The site on this Escherichia coli 3'-5' exonuclease poses a problem of mixed chemistry. An exposed strand edge offers backbone hydrogen bonds, a neighboring helical face is partly hydrophobic, and loops and charged side chains line the rim. A binder has to cover the nonpolar surface while making up for the water it strips from the polar groups.

The target sequence is: MIDIETLDNKPTAAIVSIAAAFFDPRTGEIGSTDYILVDFADAQGEGATIGADTIKWWMKQNSCARHEIISAIGLPLAASLDRLNDFCNFCDDPEDLKIWARGTDFDLTVIYHSMRLTRISPVWNFWNVRDVRTVAEIALTICGHSSMRTVLEHPHHAMTDVINQIARLSDDIKNISAVHADKVNHDSPEK

The starting design, a 64-residue minibinder with four strands and a helix, is: MYRNYTYRLPPGVARVLFVVYGDAAIVAVEFEDGTAVIVEVPTPGKSDEEIVREAERRARELLQ

Folding the sequences together gives this model.
């Protein structure tokens, strides 16, 4: 699972932070994690963009969220992306590596743009990218399961958002699996 | 570092997801009614059970 925080709403956005976690989609059990602060001044120097509306939005956040982002010394963009690749490079077979995000059309597009700026290739295959929203839609429309309600003490922190997405995704998968198991038992004669 | 919470779950809690990073844990407390609350708990000087109990208490406060 990957989540990012950014300073723009465009595919060219400067990344502020990257959170990543390995997890079991069936249980939500969380493995290794990494939280990477990015030097967004370095990211801007590499060609990433910073949007005025996004800056205003960050200024409206609580002091903890602002302080963590603006007072921490982040890694240069290239080093941040190398660290993300090193974290993700866990599977012996690259085809076993699946990348999850919520809204992959933004989060992964921003990551890929930053990787192009720094001439870094992702260690994952692009066809192994998966969107949490697609599973939530299947759970709702096919299985009648509304996604779990979540309350966040610290919204807009990338690691909190990763844990939230894992909790919701694994709950959706459990409910899809429960519907499948119930249909097998209903359609199967008694053993 | 990752941890699986293997202790007895608090009454009314269906699942706990638990991640430690730095001096904090992020704890998702999933209640039996299908609501989850995600809180951050300081880890210094605390057992995993104390962290989960603090997370449950803060989670219940946030739902009020």
């Amino acid at each position: 699972m990957i989540d990012i925080e950014t300073l723009d709403n465009k595919p060219t956005a400067a990344i502020v932070s990257i959170a990543a976690a390995f997890f079991d989609p069936r249980t939500g059990e969380i493995g290794s994690t990494d939280y990477i602060l990015v030097d967004f001044a370095d990211a801007q120097g590499e060609g990433a963009t910073i949007g005025a509306d996004t800056i205003k939005w960050w200024m409206k956040q609580n002091s903890c969220a602002r302080h963590e982002i603006i007072s921490a010394i982040g890694l240069p963009l290239a080093a941040s992306l190398d660290r993300l690749n090193d974290f993700c490079n866990f599977c012996d077979d690259p085809e076993d590596l699946k990348i999850w995000a919520r809204g992959t059309d933004f989060d992964l597009t921003v990551i890929y743009h930053s990787m192009r700026l720094t001439r870094i290739s992702p260690v994952w295959n692009f066809w192994n990218v998966r969107d949490v929203r697609t599973v939530a839609e299947i759970a709702l429309t096919i299985c009648g399961h509304s996604s779990m309600r979540t309350v966040l003490e610290h919204p807009h922190h990338a690691m909190t958002d990763v844990i939230n997405q894992i909790a919701r995704l694994s709950d959706d998968i459990k409910n899809i699996s429960a519907v499948h198991a119930d249909k097998v038992n209903h359609d199967s004669p008694e053993k | 570092m990752y941890r699986n919470y293997t202790y007895r779950l608090p009454p009314g809690v269906a699942r706990v997801l638990f991640v430690v990073y730095g001096d904090a844990a992020i704890v998702a407390v999933e209640f039996e009614d299908g609501t989850a609350v995600i809180v951050e708990v300081p880890t210094p000087g605390k057992s995993d059970e104390e962290i989960v109990r603090e997370a449950e208490r803060r989670a219940r406060e946030l739902l009020q």

Every structure and every effect on binding described here comes from a prediction model, so each is a plausible estimate and none is a measurement.

In the starting model, the binder's fourth strand pairs with the target's backbone from Arg149 to Glu153, while its second and third strands face the target helix bearing Met159, Ile163 and Ala167. Each variant is built on the best design so far, the incumbent, and judged against it.

The first variant changes binder Val19 to Phe. The valine rests against target Ile30, Thr33 and Ile163. The substitution is computed to be unfavorable. The ring keeps those partners and also reaches Met159, so the added contact does not pay; presumably the space suits a compact side chain better.

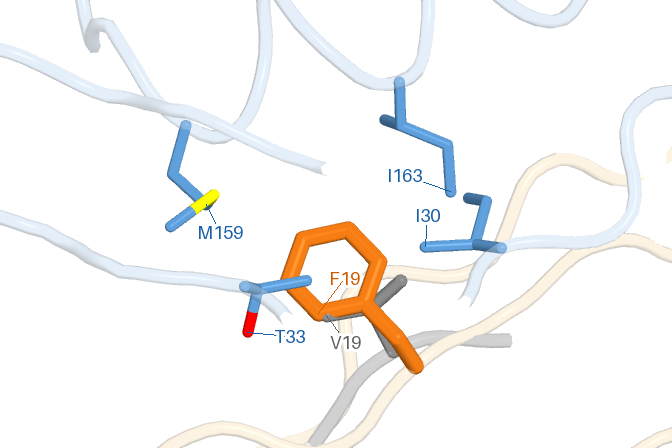
Val19 to Phe beside target Ile30, Thr33, Met159 and Ile163, with the old side chain in gray, the new one in orange and target residues in blue. Here and below, any dashes link polar atoms that lie close in one sampled model; the discussion ignores those that don't recur across predictions.

Next, binder Tyr21 to Thr is paired with Ala36 to Asp. The tyrosine lies on target Tyr35 and Met159; the alanine touches Met148 and makes backbone hydrogen bonds with Arg149 and Val151. The pair is computed to be strongly unfavorable, and the binder has no reliable placement. Threonine may be too short, or a carboxylate may be costly beside Met148, but the effects cannot be separated.

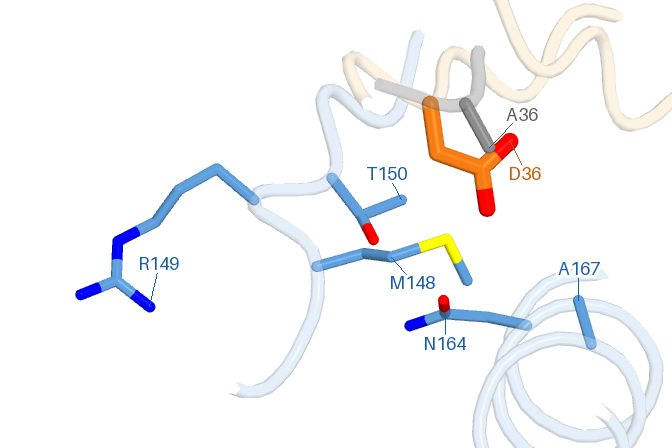
Ala36 to Asp, with target Met148, Arg149, Thr150, Asn164 and Ala167.

Another variant combines Leu17 to Ala with Arg58 to Trp. Binder Leu17 sits against target Gly28 and Ala167, whereas Arg58, on the binder's helix, only grazes Glu153. The computed effect is highly unfavorable, with no trustworthy docking. Alanine could leave a gap, and tryptophan gives up a positive charge near an acid; either might be responsible.

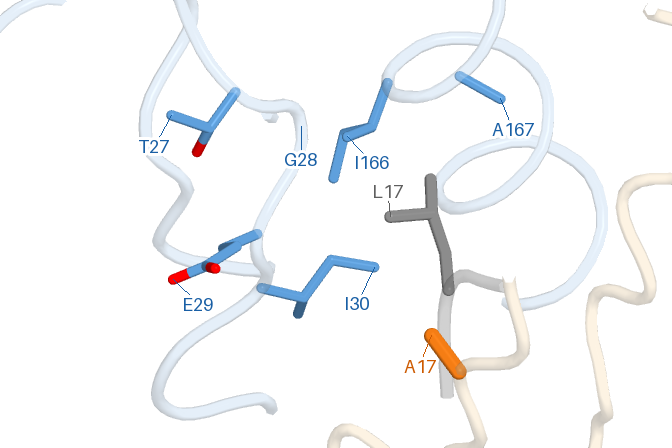
Leu17 to Ala, with target Thr27 through Ile30, Ile166 and Ala167.

Arg15 to Glu, Tyr21 to Asp and Glu40 to Asn are then made together. Binder Arg15 hydrogen-bonds to target Ser170 and the backbone of Thr27 and Ala167, though it lies near the like-charged Lys174. Tyr21 covers target Tyr35 and Met159, and Glu40 touches His154 while making a backbone hydrogen bond to Glu153. This set is computed to be very unfavorable, and the model cannot settle on a complex. Glutamate cannot donate arginine's hydrogen bonds, one possible cause among several.

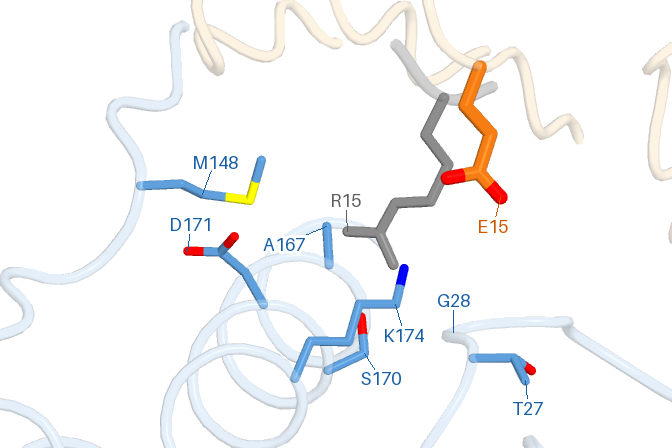
Arg15 to Glu, with target Thr27, Ala167, Ser170, Asp171 and Lys174.

Binder Ala28 to Val comes with Arg58 to Phe, at positions that just brush target Ile163 and Glu153, respectively. The result is computed to be markedly unfavorable. Val28 now meets target Ala167, Phe58 finds no lasting partner, and binder Tyr2 picks up Glu29, while binder Ile38 loses its contact with Ile163. The larger valine may prop the sheet away from the target helix, although the phenylalanine could also contribute.

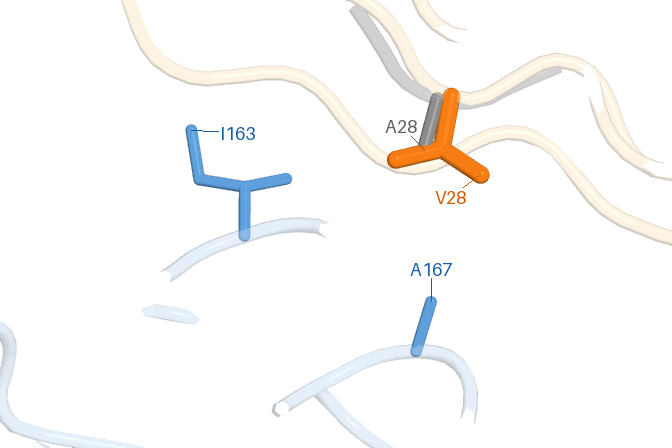
Ala28 to Val, with target Ile163 and Ala167.

The next variant carries Arg15 to His, Thr35 to Glu and Arg58 to Glu. Binder Arg15 holds the hydrogen bonds just described, while Thr35 and Arg58 lightly touch target Arg149 and Glu153, respectively. Together they are computed to be severely unfavorable, leaving the binding mode uncertain. Histidine may lack the necessary reach, and Glu58 would bring an acid toward an acid.

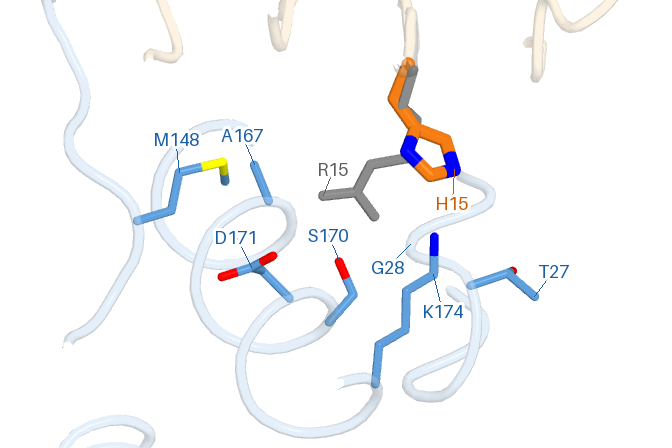
Arg15 to His, with the variant laid onto the earlier design's pose, near target Thr27, Ala167, Ser170 and Lys174.

Binder Tyr21 to Gln, made alone, replaces the ring lying on target Tyr35 and Met159. It is computed to be favorable, and this variant becomes the incumbent. Glutamine keeps both partners, so the contacts do not explain the gain. A slimmer, neutral side chain of adequate length may simply fit more comfortably. Evidently the ring itself was not essential in the earlier variants that removed it.

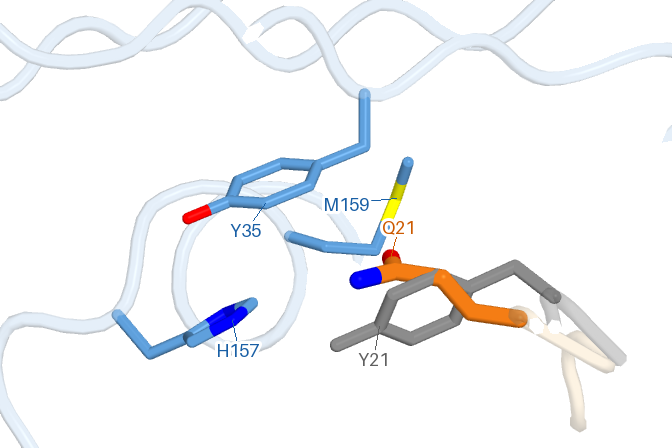
Tyr21 to Gln, with target Tyr35, His157 and Met159.

Arg3 to Gln alters a first-strand binder residue that has no persistent contact with the target. The computed effect is neutral, and Arg3 stays. Glutamine makes no stable contact either, consistent with a position outside the interface.

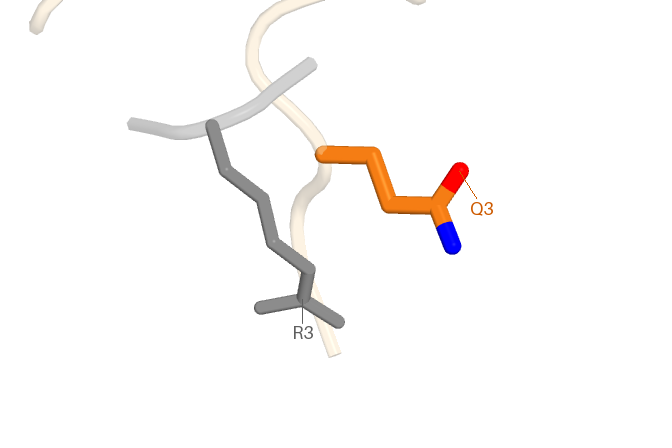
Arg3 to Gln, with the old binder laid onto the new pose and no target residue close enough to draw.

Thr35 to Val is then combined with Leu62 to Ile. In the incumbent, binder Thr35 leans on target Arg149, and Leu62 on Glu153. The pair is computed to be favorable, and both substitutions are carried forward. Their partners are unchanged, so the reason is not obvious. Valine may suit the aliphatic stem of the arginine, or isoleucine may seat better against the target strand; neither is tested alone.

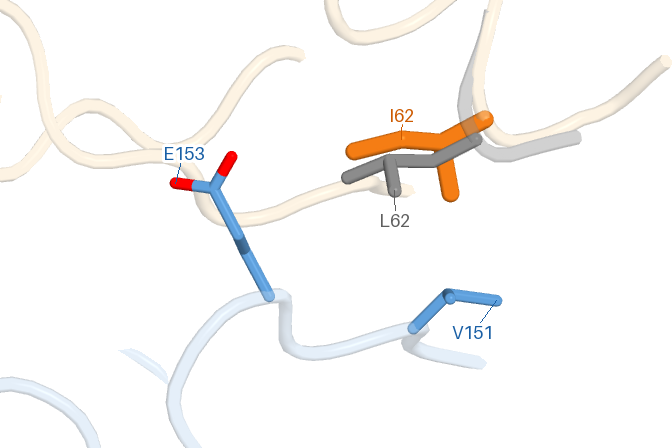
Leu62 to Ile, with target Val151 and Glu153.

Binder Glu30 to Leu removes a carboxylate that lies against target Met148 and near the like-charged Asp171. The change is computed to be unfavorable. Leucine keeps the Met148 contact, but binder Arg15 loses its hydrogen bond to the Ala167 backbone and binder Leu17 comes away from Gly28. Relieving the repulsion is apparently not enough, perhaps because leucine disturbs its neighbors without adding a new contact.

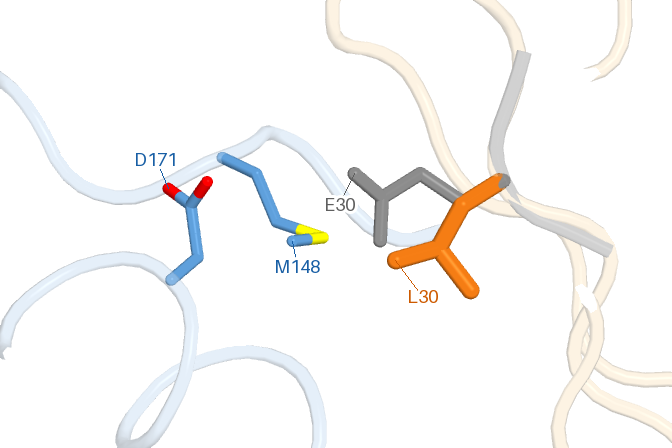
Glu30 to Leu, with target Met148 and Asp171.

Ile38 to Tyr is tried alongside Arg58 to Lys. Binder Ile38 makes backbone hydrogen bonds with target Val151 and Glu153, and its side chain nestles among Leu152, Thr160, Ile163 and Asn164. Arg58 by now forms a salt bridge with Glu153. This variant is computed to be deeply unfavorable and has no dependable pose. Since lysine preserves the charge, the likelier cause is a tyrosine too large for the hollow between target strand and helix.

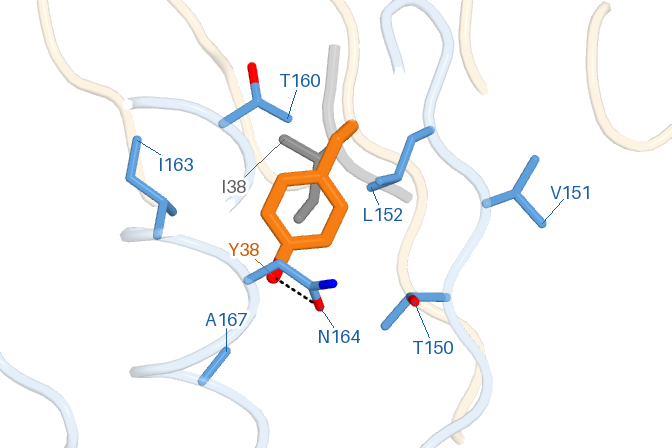
Ile38 to Tyr, with target Val151, Leu152, Thr160, Ile163 and Asn164.

Tyr2 to Leu and Pro11 to Asp follow. Binder Tyr2 lies over target Ile30 and Gly31, while Pro11, in a loop, has no regular partner. The computed outcome is essentially unchanged, and the incumbent stands. Neither new residue holds on to the target, which suggests that the tyrosine's contact is worth little.

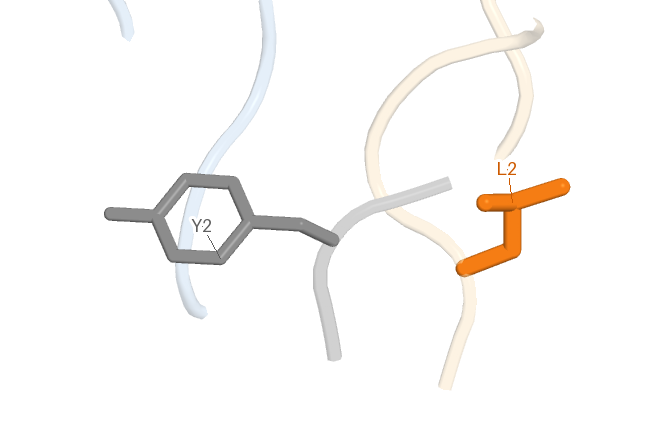
Tyr2 to Leu, with the old binder laid onto the new pose and no target residue near enough to draw.

Binder Glu40 to Phe changes the residue that touches target His154 and makes a backbone hydrogen bond to Glu153. It is computed to make no appreciable difference and is not adopted. Phenylalanine retains both interactions and extends to His157. The backbone bond needs no particular side chain, and the extra contact may be too exposed to count.

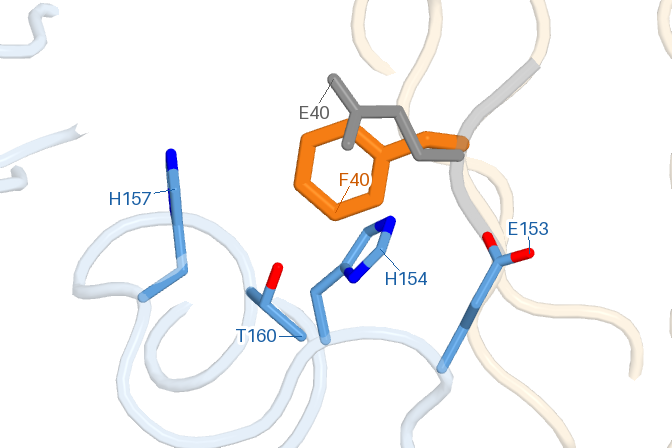
Glu40 to Phe, with target Glu153, His154, His157 and Thr160.

Tyr2 to Leu returns, now with Leu17 to Glu and Ala36 to Leu. Binder Tyr2 touches target Ile30 and Gly31, Leu17 touches Gly28 and Ala167, and Ala36 pairs with the target strand beside Met148. The trio is computed to be sharply unfavorable. Leu2 keeps only Ile30, and Leu36 preserves the pairing and adds Thr150, but Glu17 merely skims Gly28 and Glu29. Binder Asn4 leaves target Glu29, and Arg15 loses its bonds to the Thr27 and Ala167 backbone. Since Leu2 was tolerated earlier, suspicion falls on a carboxylate facing the acidic loop, or on extra bulk at position 36.

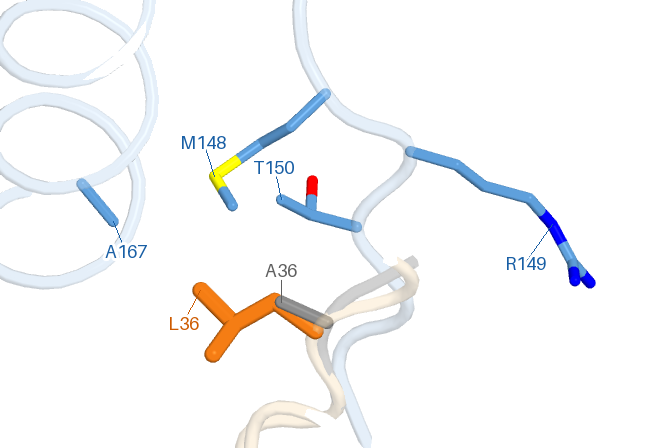
Ala36 to Leu, with target Met148, Arg149, Thr150 and Ala167.

Binder Tyr2 to Ser, on its own, takes the ring off target Ile30 and Gly31. This is computed to be neutral, so the tyrosine remains. Serine forms no enduring contact, reinforcing the inference that this edge of the interface contributes little.

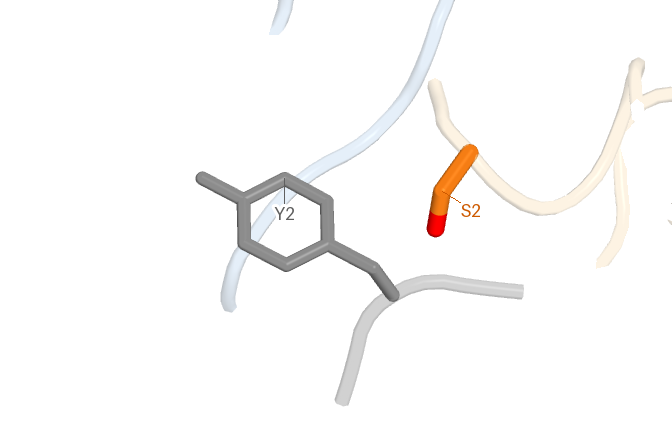
Tyr2 to Ser, with the old binder laid onto the new pose and no target residue within drawing range.

Leu17 to Gln, Glu30 to Tyr and Arg58 to Lys enter together. Binder Leu17 contacts target Gly28 and Ala167, Glu30 sits by Met148 and Asp171, and Arg58 pairs with Glu153. The combination is computed to be favorable and becomes the incumbent. Gln17 hydrogen-bonds to the backbone of target Gly28 and Ile30, Tyr30 spans Met148 and Ala167, and Lys58 keeps the salt bridge. Binder Glu40 gains a hydrogen bond to His154, although Arg15 gives up those to Ala167 and Ser170, and Asn4 no longer rests against Glu29. Plausibly the neutral amide satisfies the loop backbone while tyrosine takes over the Ala167 surface, but no single substitution can be credited.

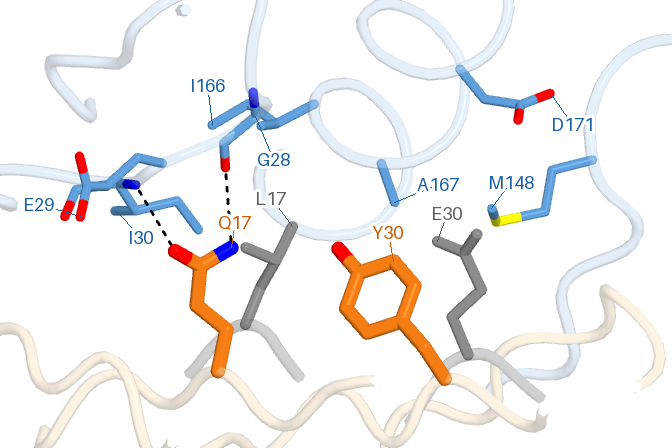
Leu17 to Gln and Glu30 to Tyr, with target Gly28, Ile30, Met148, Ala167 and Asp171.

That variant is the best design overall. It carries Gln17, Gln21, Tyr30, Val35, Lys58 and Ile62, has a confidently modelled interface, and is computed to be far more favorable than the start.

Its sequence is: MYRNYTYRLPPGVARVQFVVQGDAAIVAVYFEDGVAVIVEVPTPGKSDEEIVREAERKAREILQ

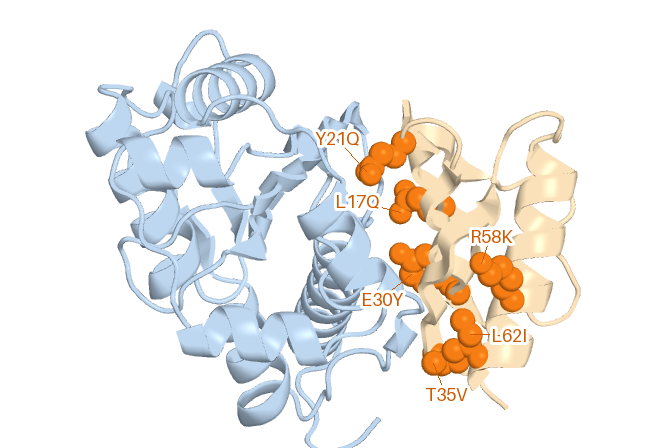
The whole final complex, with the target in pale blue, the binder in pale orange and side chains that differ from the start as orange spheres.

For this target, the predictions favor a binder strand paired through positions 36, 38 and 40 with the target's Arg149 to Glu153 edge. Isoleucine at binder position 38 fills the hollow by target Leu152 and Ile163, while Val19 and Ile26 cover the helix around Ile163. Compact nonpolar side chains appear best here, including alanine at 28 and 36. Phenylalanine at 19 is unfavorable by itself; enlarging 28, 36 or 38 also looks risky, though those changes were seen only in combination.

Around this core, the predictions favor glutamine at binder position 21 against target Tyr35. As parts of combined changes, they also favor a neutral amide at 17 for the backbone of target Gly28 and Ile30, tyrosine at 30 across Met148 and Ala167, and valine at 35 and isoleucine at 62 along the paired strand. Leucine at 30 does not serve. It seems prudent to keep arginine at 15 for the target's Thr27 backbone and a positive charge at 58 for Glu153, and to avoid acids at 15, 17, 21, 36 and 58, each of which appeared only in strongly unfavorable combinations. The side chains at binder positions 2, 3, 11 and 40 offer the most apparent freedom.